Scientist: The surface this minibinder covers is a patch of strands and neighbouring loops, with several aromatic side chains, on a cupin domain-containing protein.

The target sequence is: MKSDDPCQLIEPVTVNRSALEVFSSDTPRVKGRWIVEPKATGWDDYALSEWELTRAGMSDYHPHDEVTFVLEGELRIRVDETTVVGRPGDTITVPAGSTGHYWAPTYARMLGIYGPNPDGAASEYLDYWEIDDQA

The starting binder, 84 residues long, is: MKKFKSMEEAKKEVDKLVKEYGESKNKEEADKVLVKAAKYLRKKFPKTPARYEMANHVAVGVKKVGKEKGIDVSDSLEMVDKIN

Colleague: Both the structures and the binding outcomes are computed predictions, not measurements. Each design adds mutations to the baseline, meaning the best binder so far.

Scientist: Binder F4 lies against target F23, T27, M58 and the Y125 to Y128 strand, while binder T48 touches target F23 and hydrogen-bonds to its backbone. Which way does predicted affinity move with F4T+T48L?

Colleague: Sharply downward, and no reliable bound arrangement emerges. Threonine probably cannot fill the ring's space, and leucine has no hydroxyl for hydrogen bonding, but either could be responsible.

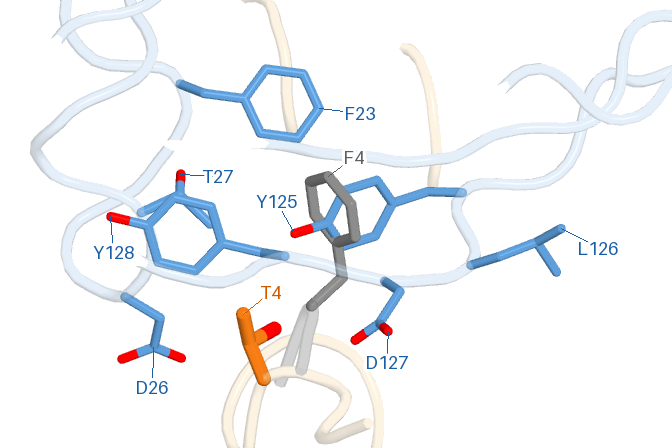
Binder mutation F4T near target F23, T27 and Y125 to Y128, with the old side chain gray, the new one orange and target residues blue. These views use one predicted model apiece and draw its polar contacts as dashes; the discussion ignores those that don't recur across predictions.

Scientist: Binder K2 pairs backbone to backbone with target Y128, and binder F45 rests on target S24. For K2R+F45I, what is the direction of any predicted change?

Colleague: There is essentially none, so the baseline stays. Arginine keeps the pairing and adds a salt bridge to target E130, while isoleucine only grazes target F23. Gains and losses may cancel.

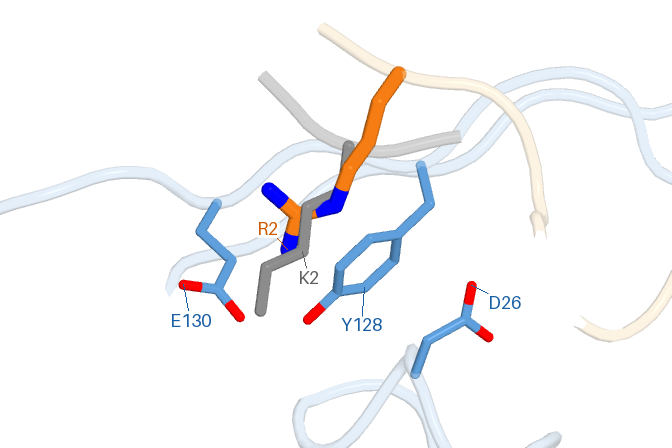
Binder mutation K2R near target Y128 and E130.

Scientist: The backbone of binder K5 bonds to target D26, and binder L77 touches target T41. If I introduce K5Y+L77V, does modelled binding go down?

Colleague: Yes, it drops steeply. Tyrosine loses that bond and hardly meets the target. Valine touches target A40 and T41, but binder N56 loses its bonds to the backbone of target A40 and G120. Two separate attachments seem to loosen together.

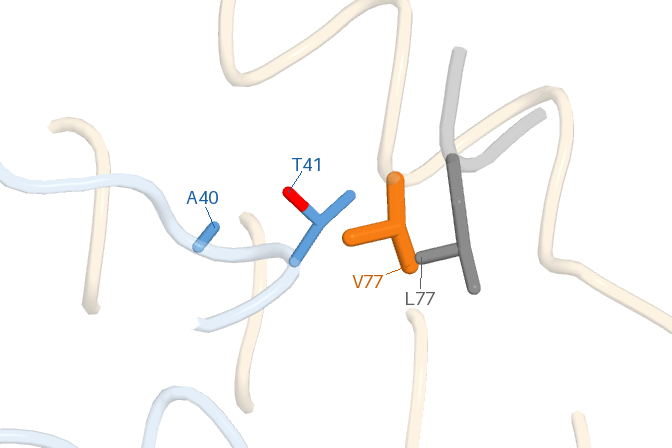
Binder mutation L77V near target A40 and T41.

Scientist: Besides binder F4 with its broad contacts, there is Y52 on target W34, and V60 skimming target G120 and A122. Is F4L+Y52F+V60L predicted to bind more strongly?

Colleague: No, it appears comparable and is not kept. Binder L4 reaches only target Y125 and L126, but F52 spreads over target W34, P38 to A40 and W43, and L60 meets target A122. That packing may offset the lost ring at position 4.

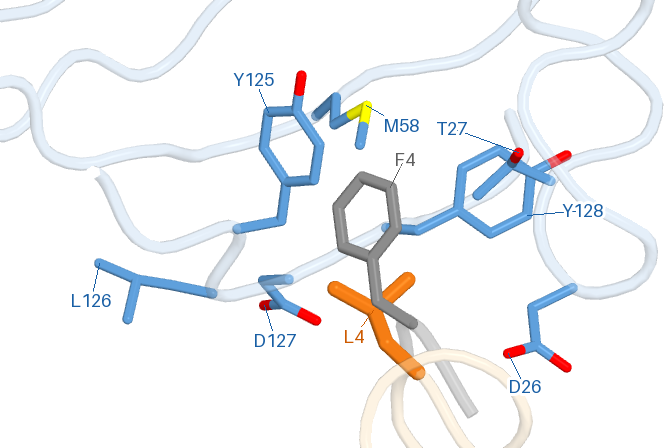
Binder mutation F4L near target M58 and Y125 to Y128.

Scientist: Binder K63 bonds to the backbone of target T41 and D119, and K2 pairs with target Y128. Where does computed affinity go with K2N+K63G?

Colleague: Downward. Asparagine touches target W129 but loses the pairing, and glycine makes no lasting contact. Removing the lysine that bridges two target loops plausibly contributes.

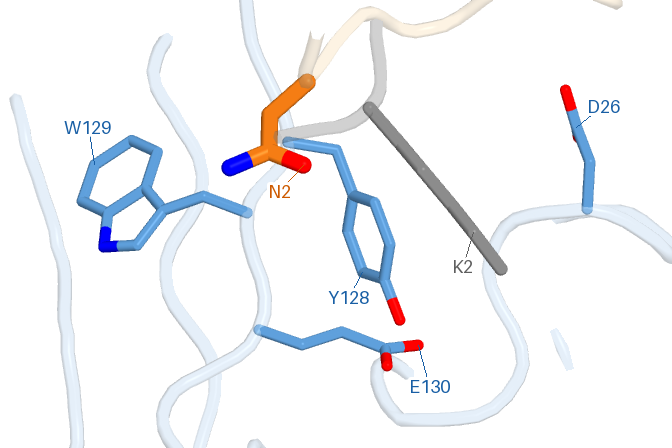
Binder mutation K2N near target Y128 and W129.

Scientist: Binder S6 bonds to target D26, and binder D81 bonds to target T41 and the backbone of A40 and T41. For S6N+D81W, which way is binding expected to change, if at all?

Colleague: Downward: it deteriorates greatly, and the binder cannot be placed with confidence. A likely cause is bulky tryptophan replacing a small hydrogen-bond acceptor, though S6N may share the blame.

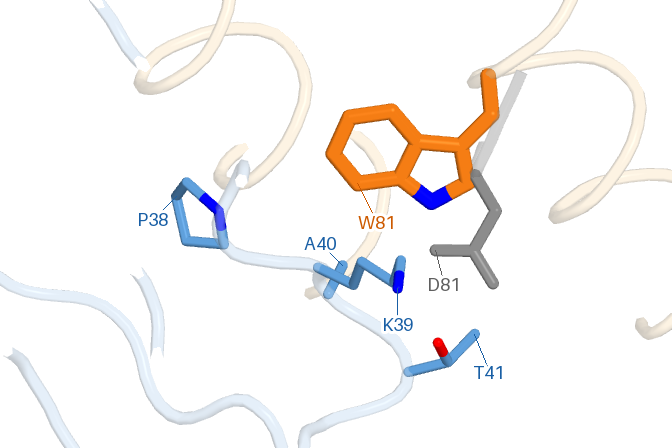
Binder mutation D81W near target K39, A40 and T41.

Scientist: Binder K2 and K5 use their backbones to hold target Y128 and D26, while K47 just brushes target E21. With K2V+K5G+K47E, does predicted binding fall?

Colleague: Yes, it falls. Both backbone bonds survive and glutamate meets target V22 and S24, but binder T48 lets go of target F23. Glycine's flexibility, or a negative charge near target E21, might be the cost.

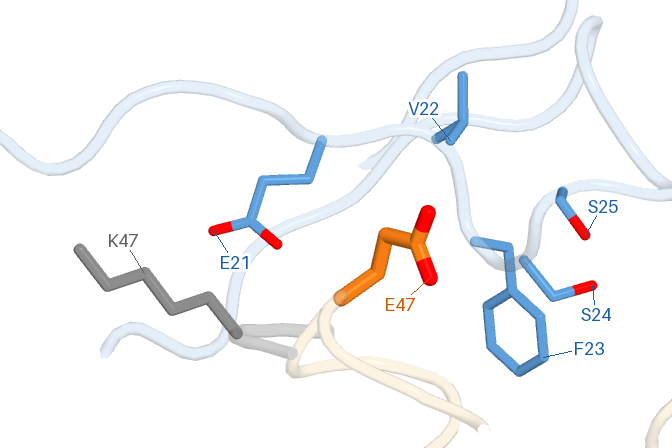
Binder mutation K47E near target E21, V22 and S24.

Scientist: Binder K47 scarcely reaches target E21, and T48 bonds to the backbone of target F23. Is K47S+T48S predicted to bind more strongly?

Colleague: Yes, it appears stronger, and both serines enter the baseline. Binder S47 bonds to the backbone of target V22 and F23, the S48 backbone bonds to target E21, and binder N84 gains a bond to target E37. Small polar residues probably fit this target loop more closely.

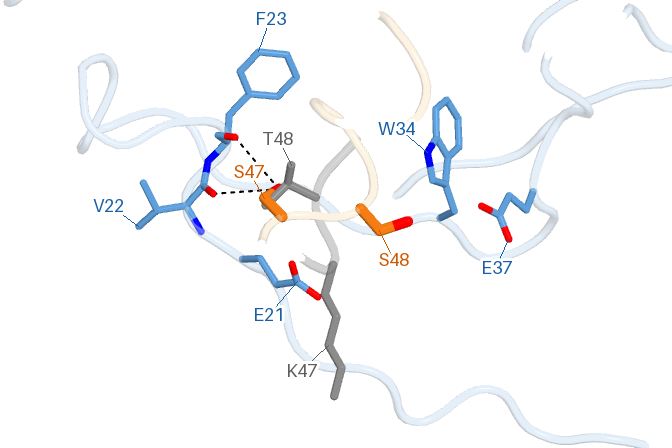
Binder mutations K47S+T48S near target E21, V22 and F23.

Scientist: Binder S48 now holds target E21, and A50 sits against target F23. Which direction does modelled affinity take with S48K+A50K?

Colleague: Far downward, with no dependable complex to inspect. I suspect a long, charged lysine fits poorly where alanine meets the aromatic ring, but the two mutations are not separated.

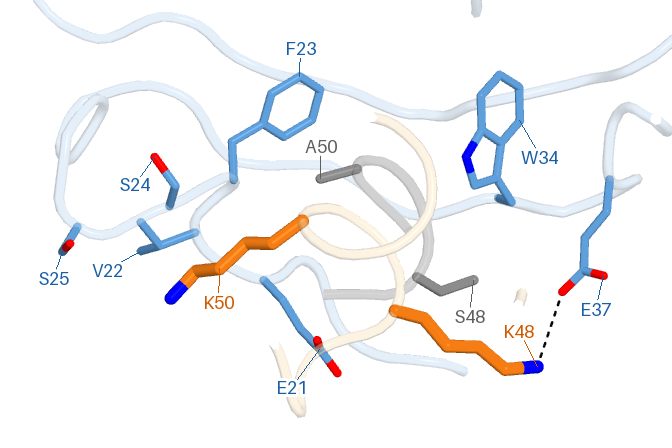
Binder mutations S48K+A50K near target E21, F23 and W34.

Scientist: Binder M1 touches target D127 and W129, and P49 touches target F23, G32 and R33. For M1R+P49F, what direction does any predicted change take?

Colleague: Upward: binding improves, and both carry forward. Phenylalanine keeps proline's partners and adds target W34, S49 and W51. Arginine still touches target W129 but sits near the like-charged target R78. Filling the aromatic patch seems the likelier benefit, although F49 is not tested alone.

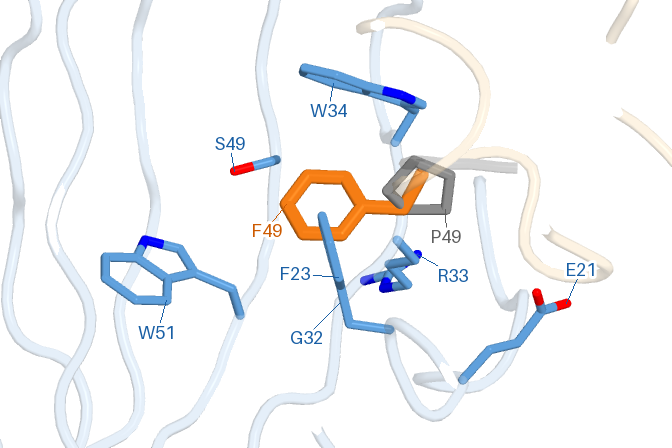
Binder mutation P49F near target F23, W34 and W51.

Scientist: In the binder's third helix, A55 grazes target A40, and A59 rests on target A40 and T41. If I introduce A55L+A59I, is binding expected to go down?

Colleague: Yes, it drops a long way. The larger residues find no new partners, while binder K63 loses its bond to target T41 and binder E53 loses target S123 and E124. Extra bulk may push the helix out of position.

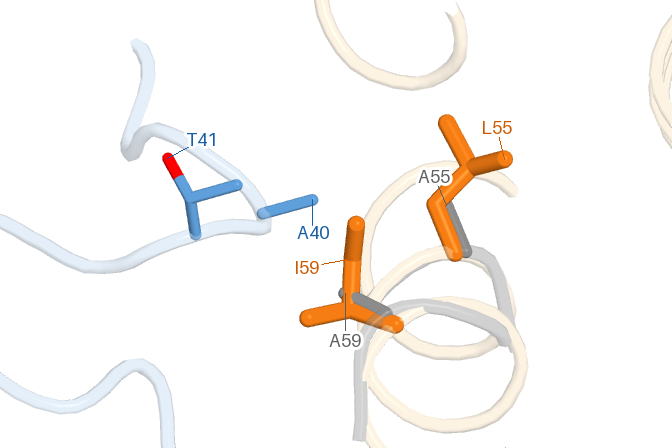
Binder mutations A55L+A59I near target A40 and T41.

Scientist: Binder S6 bonds to target S24 and D26, K19 has no stable contact, and H57 touches target A122 and bonds to the S123 backbone. Is S6A+K19E+H57Y predicted to bind more tightly?

Colleague: No, it looks similar, and the baseline stands. Alanine barely reaches the target and the other two make no steady contact, while binder E53 gains a bond to target Y125. The lost bonds seem dispensable or compensated.

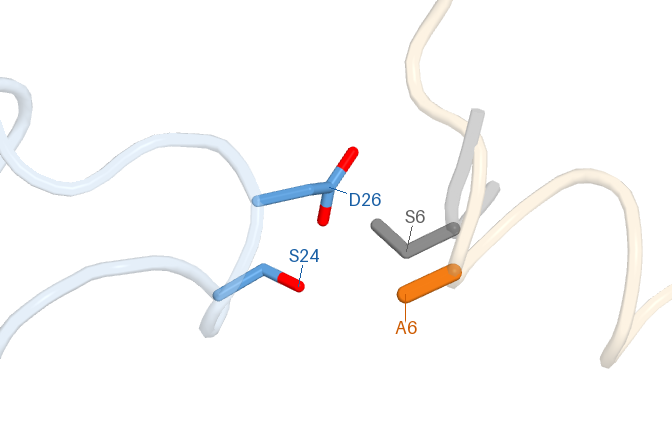
Binder mutation S6A near target S24 and D26.

Scientist: Binder M7 touches target F23 and Y125, Y52 covers target W34, P38 to A40 and W43, and A59 meets target A40 and T41. Which way does computed affinity move with M7I+Y52V+A59S?

Colleague: Downward. Isoleucine loses target Y125, serine loses target T41, and valine reaches only target W34, E37 and P38. Thinner packing across the three sites is a reasonable explanation.

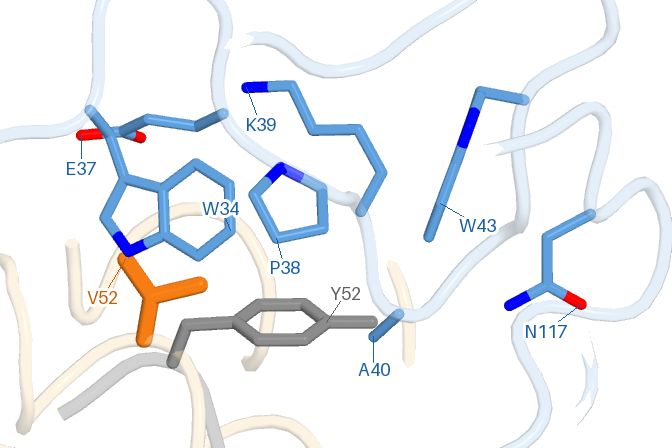
Binder mutation Y52V near target W34, P38 and W43.

Scientist: Binder F4 nestles between target F23, M58 and the Y125 to Y128 strand. Binder N56 bonds to the backbone of target A40 and G120, and L77 touches target T41. For F4G+N56F+L77F, what is the predicted direction, if any?

Colleague: Downward: binding deteriorates severely. Glycine makes only a backbone bond to target Y125, and binder K2 unpairs from target Y128. Binder F56 trades hydrogen bonds for packing, while F77 stays on target T41. The added rings apparently cannot replace what is lost.

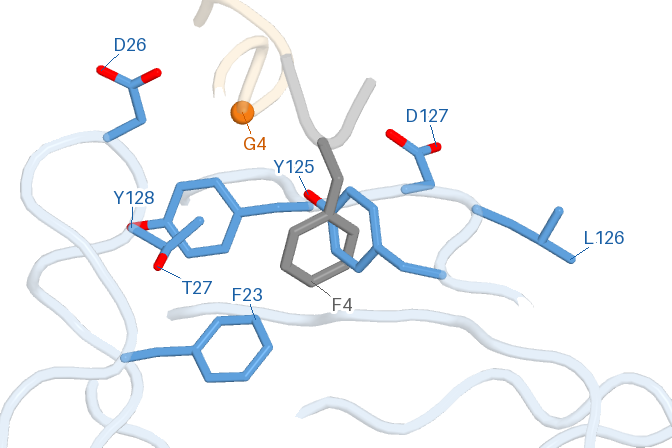
Binder mutation F4G near target F23 and Y125 to Y128.

Scientist: Binder S6 bonds to target S24 and D26, whereas V33, in the second helix, has no regular contact. With S6A+V33L, does modelled binding go down?

Colleague: No, it holds steady, leaving the baseline unchanged. Alanine keeps the backbone bond to target D26, and leucine stays off the interface. The serine hydroxyl again looks unnecessary.

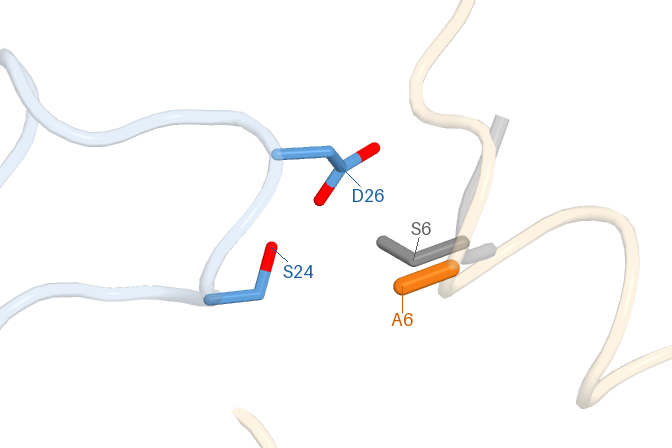
Binder mutation S6A beside target S24 and D26.

Scientist: Binder S48 makes a backbone bond to target W34, E53 touches target S123 and Y125 and bonds to the E124 backbone, and S6 holds target S24 and D26. Is S6A+S48Y+E53V predicted to bind more strongly?

Colleague: Yes, it appears stronger, and all three join the baseline. Tyrosine lies on target W34 and E37 and bonds to the P38 backbone. Valine keeps glutamate's packing, and binder K11 regains a salt bridge to target E124. Since S6A also occurs in two neutral designs, the gain probably comes from the new ring, from removing a negative charge near target E124, or both.

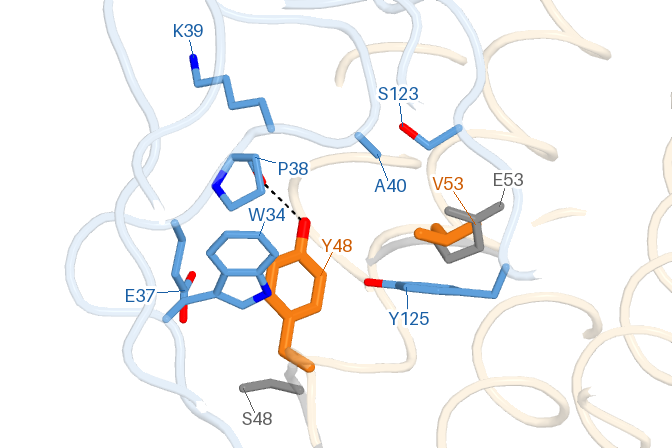
Binder mutations S48Y+E53V near target W34, E37, P38, S123 and Y125.

Scientist: Binder F4 spans target F23, T27, M58 and Y125 to Y128, and F49 sits among target F23, W34 and W51. Where does predicted affinity move with F4M+F49Q?

Colleague: Downward. Methionine loses target F23, T27 and Y128. Glutamine bonds to the backbone of target R33 but no longer reaches target S49 or W51. Both sites seem better filled by a flat, nonpolar ring.

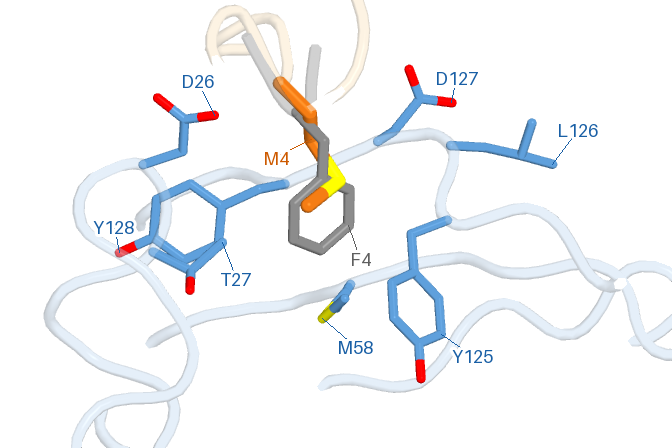
Binder mutation F4M near target T27, M58 and Y125 to Y128.

Scientist: Binder H57 contacts target A122 and S123, L77 touches target T41, and D81 bonds to target A40 and T41. For H57Y+L77T+D81W, in which direction is any change expected?

Colleague: Downward, by a wide margin. Tryptophan lies on target K39 to T41 without aspartate's bonds, the other two largely disengage, and binder Y48 loses target W34. H57Y also appears in a neutral design, so suspicion falls more on positions 77 and 81.

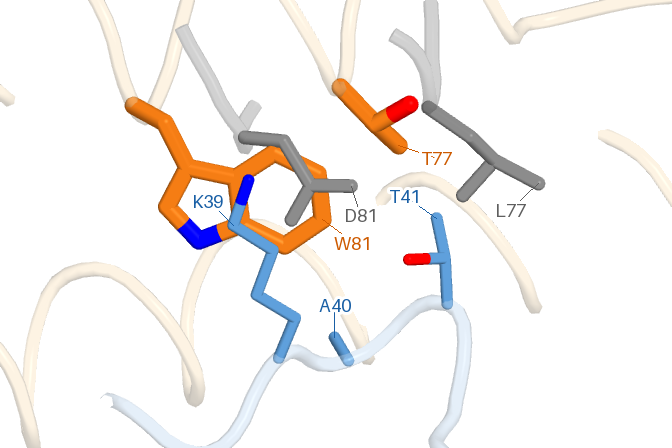
Binder mutations L77T+D81W near target K39, A40 and T41.

Scientist: The backbone of binder A6 bonds to target D26, Y52 covers target W34, P38 to A40 and W43, and D81 grips target A40 and T41. If I introduce A6Y+Y52W+D81Q, does predicted binding go down?

Colleague: Yes, it drops heavily. Tryptophan extends to target H62, S123 and Y125 but leaves K39 and A40. Glutamine holds only target T41, and binder positions 5 and 6 both lose their bonds to target D26. The wider reach probably does not repay those losses.

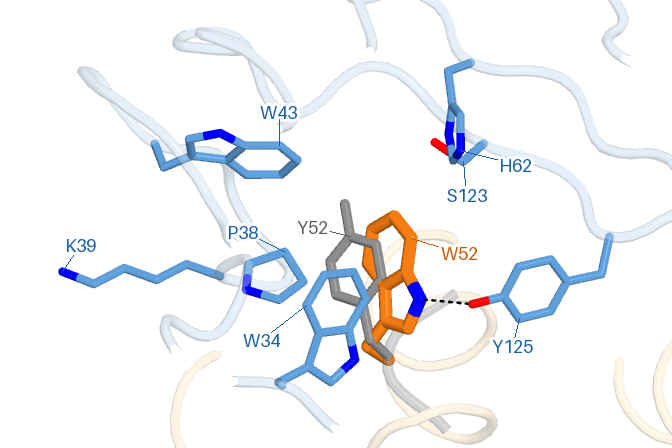
Binder mutation Y52W near target W34, W43, H62 and Y125.

Scientist: Which design comes out best overall?

Colleague: The one carrying M1R+S6A+K47S+T48Y+P49F+E53V relative to the start. It is predicted to bind far better, with a confidently modelled interface.

Its sequence is: RKKFKAMEEAKKEVDKLVKEYGESKNKEEADKVLVKAAKYLRKKFPSYFARYVMANHVAVGVKKVGKEKGIDVSDSLEMVDKIN

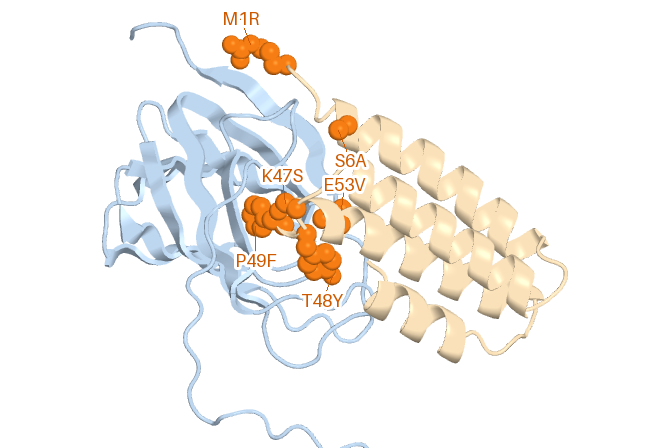
The final complex, with the target pale blue, the binder pale orange and side chains that differ from the start as orange spheres.

Scientist: So what does this target want from a binder?

Colleague: Mutations come in groups here, so individual roles are inferences. The predictions favor aromatic packing: binder F4 against target M58 and the Y125 to Y128 strand, F49 among target F23, W34 and W51, and rings at binder 48 and 52 around target W34. They also favor a small polar serine at binder 47 and an uncharged valine at 53.

Around target A40 and T41, they favor keeping the hydrogen bonds of binder N56, K63 and D81, with leucine at 77 and small alanines at 55 and 59. Backbone bonds to target D26 and Y128 are worth preserving too. They argue against a tiny residue at binder 4, lysines at 48 and 50 together, and extra bulk against the target's A40 and T41 loop, especially in place of binder D81.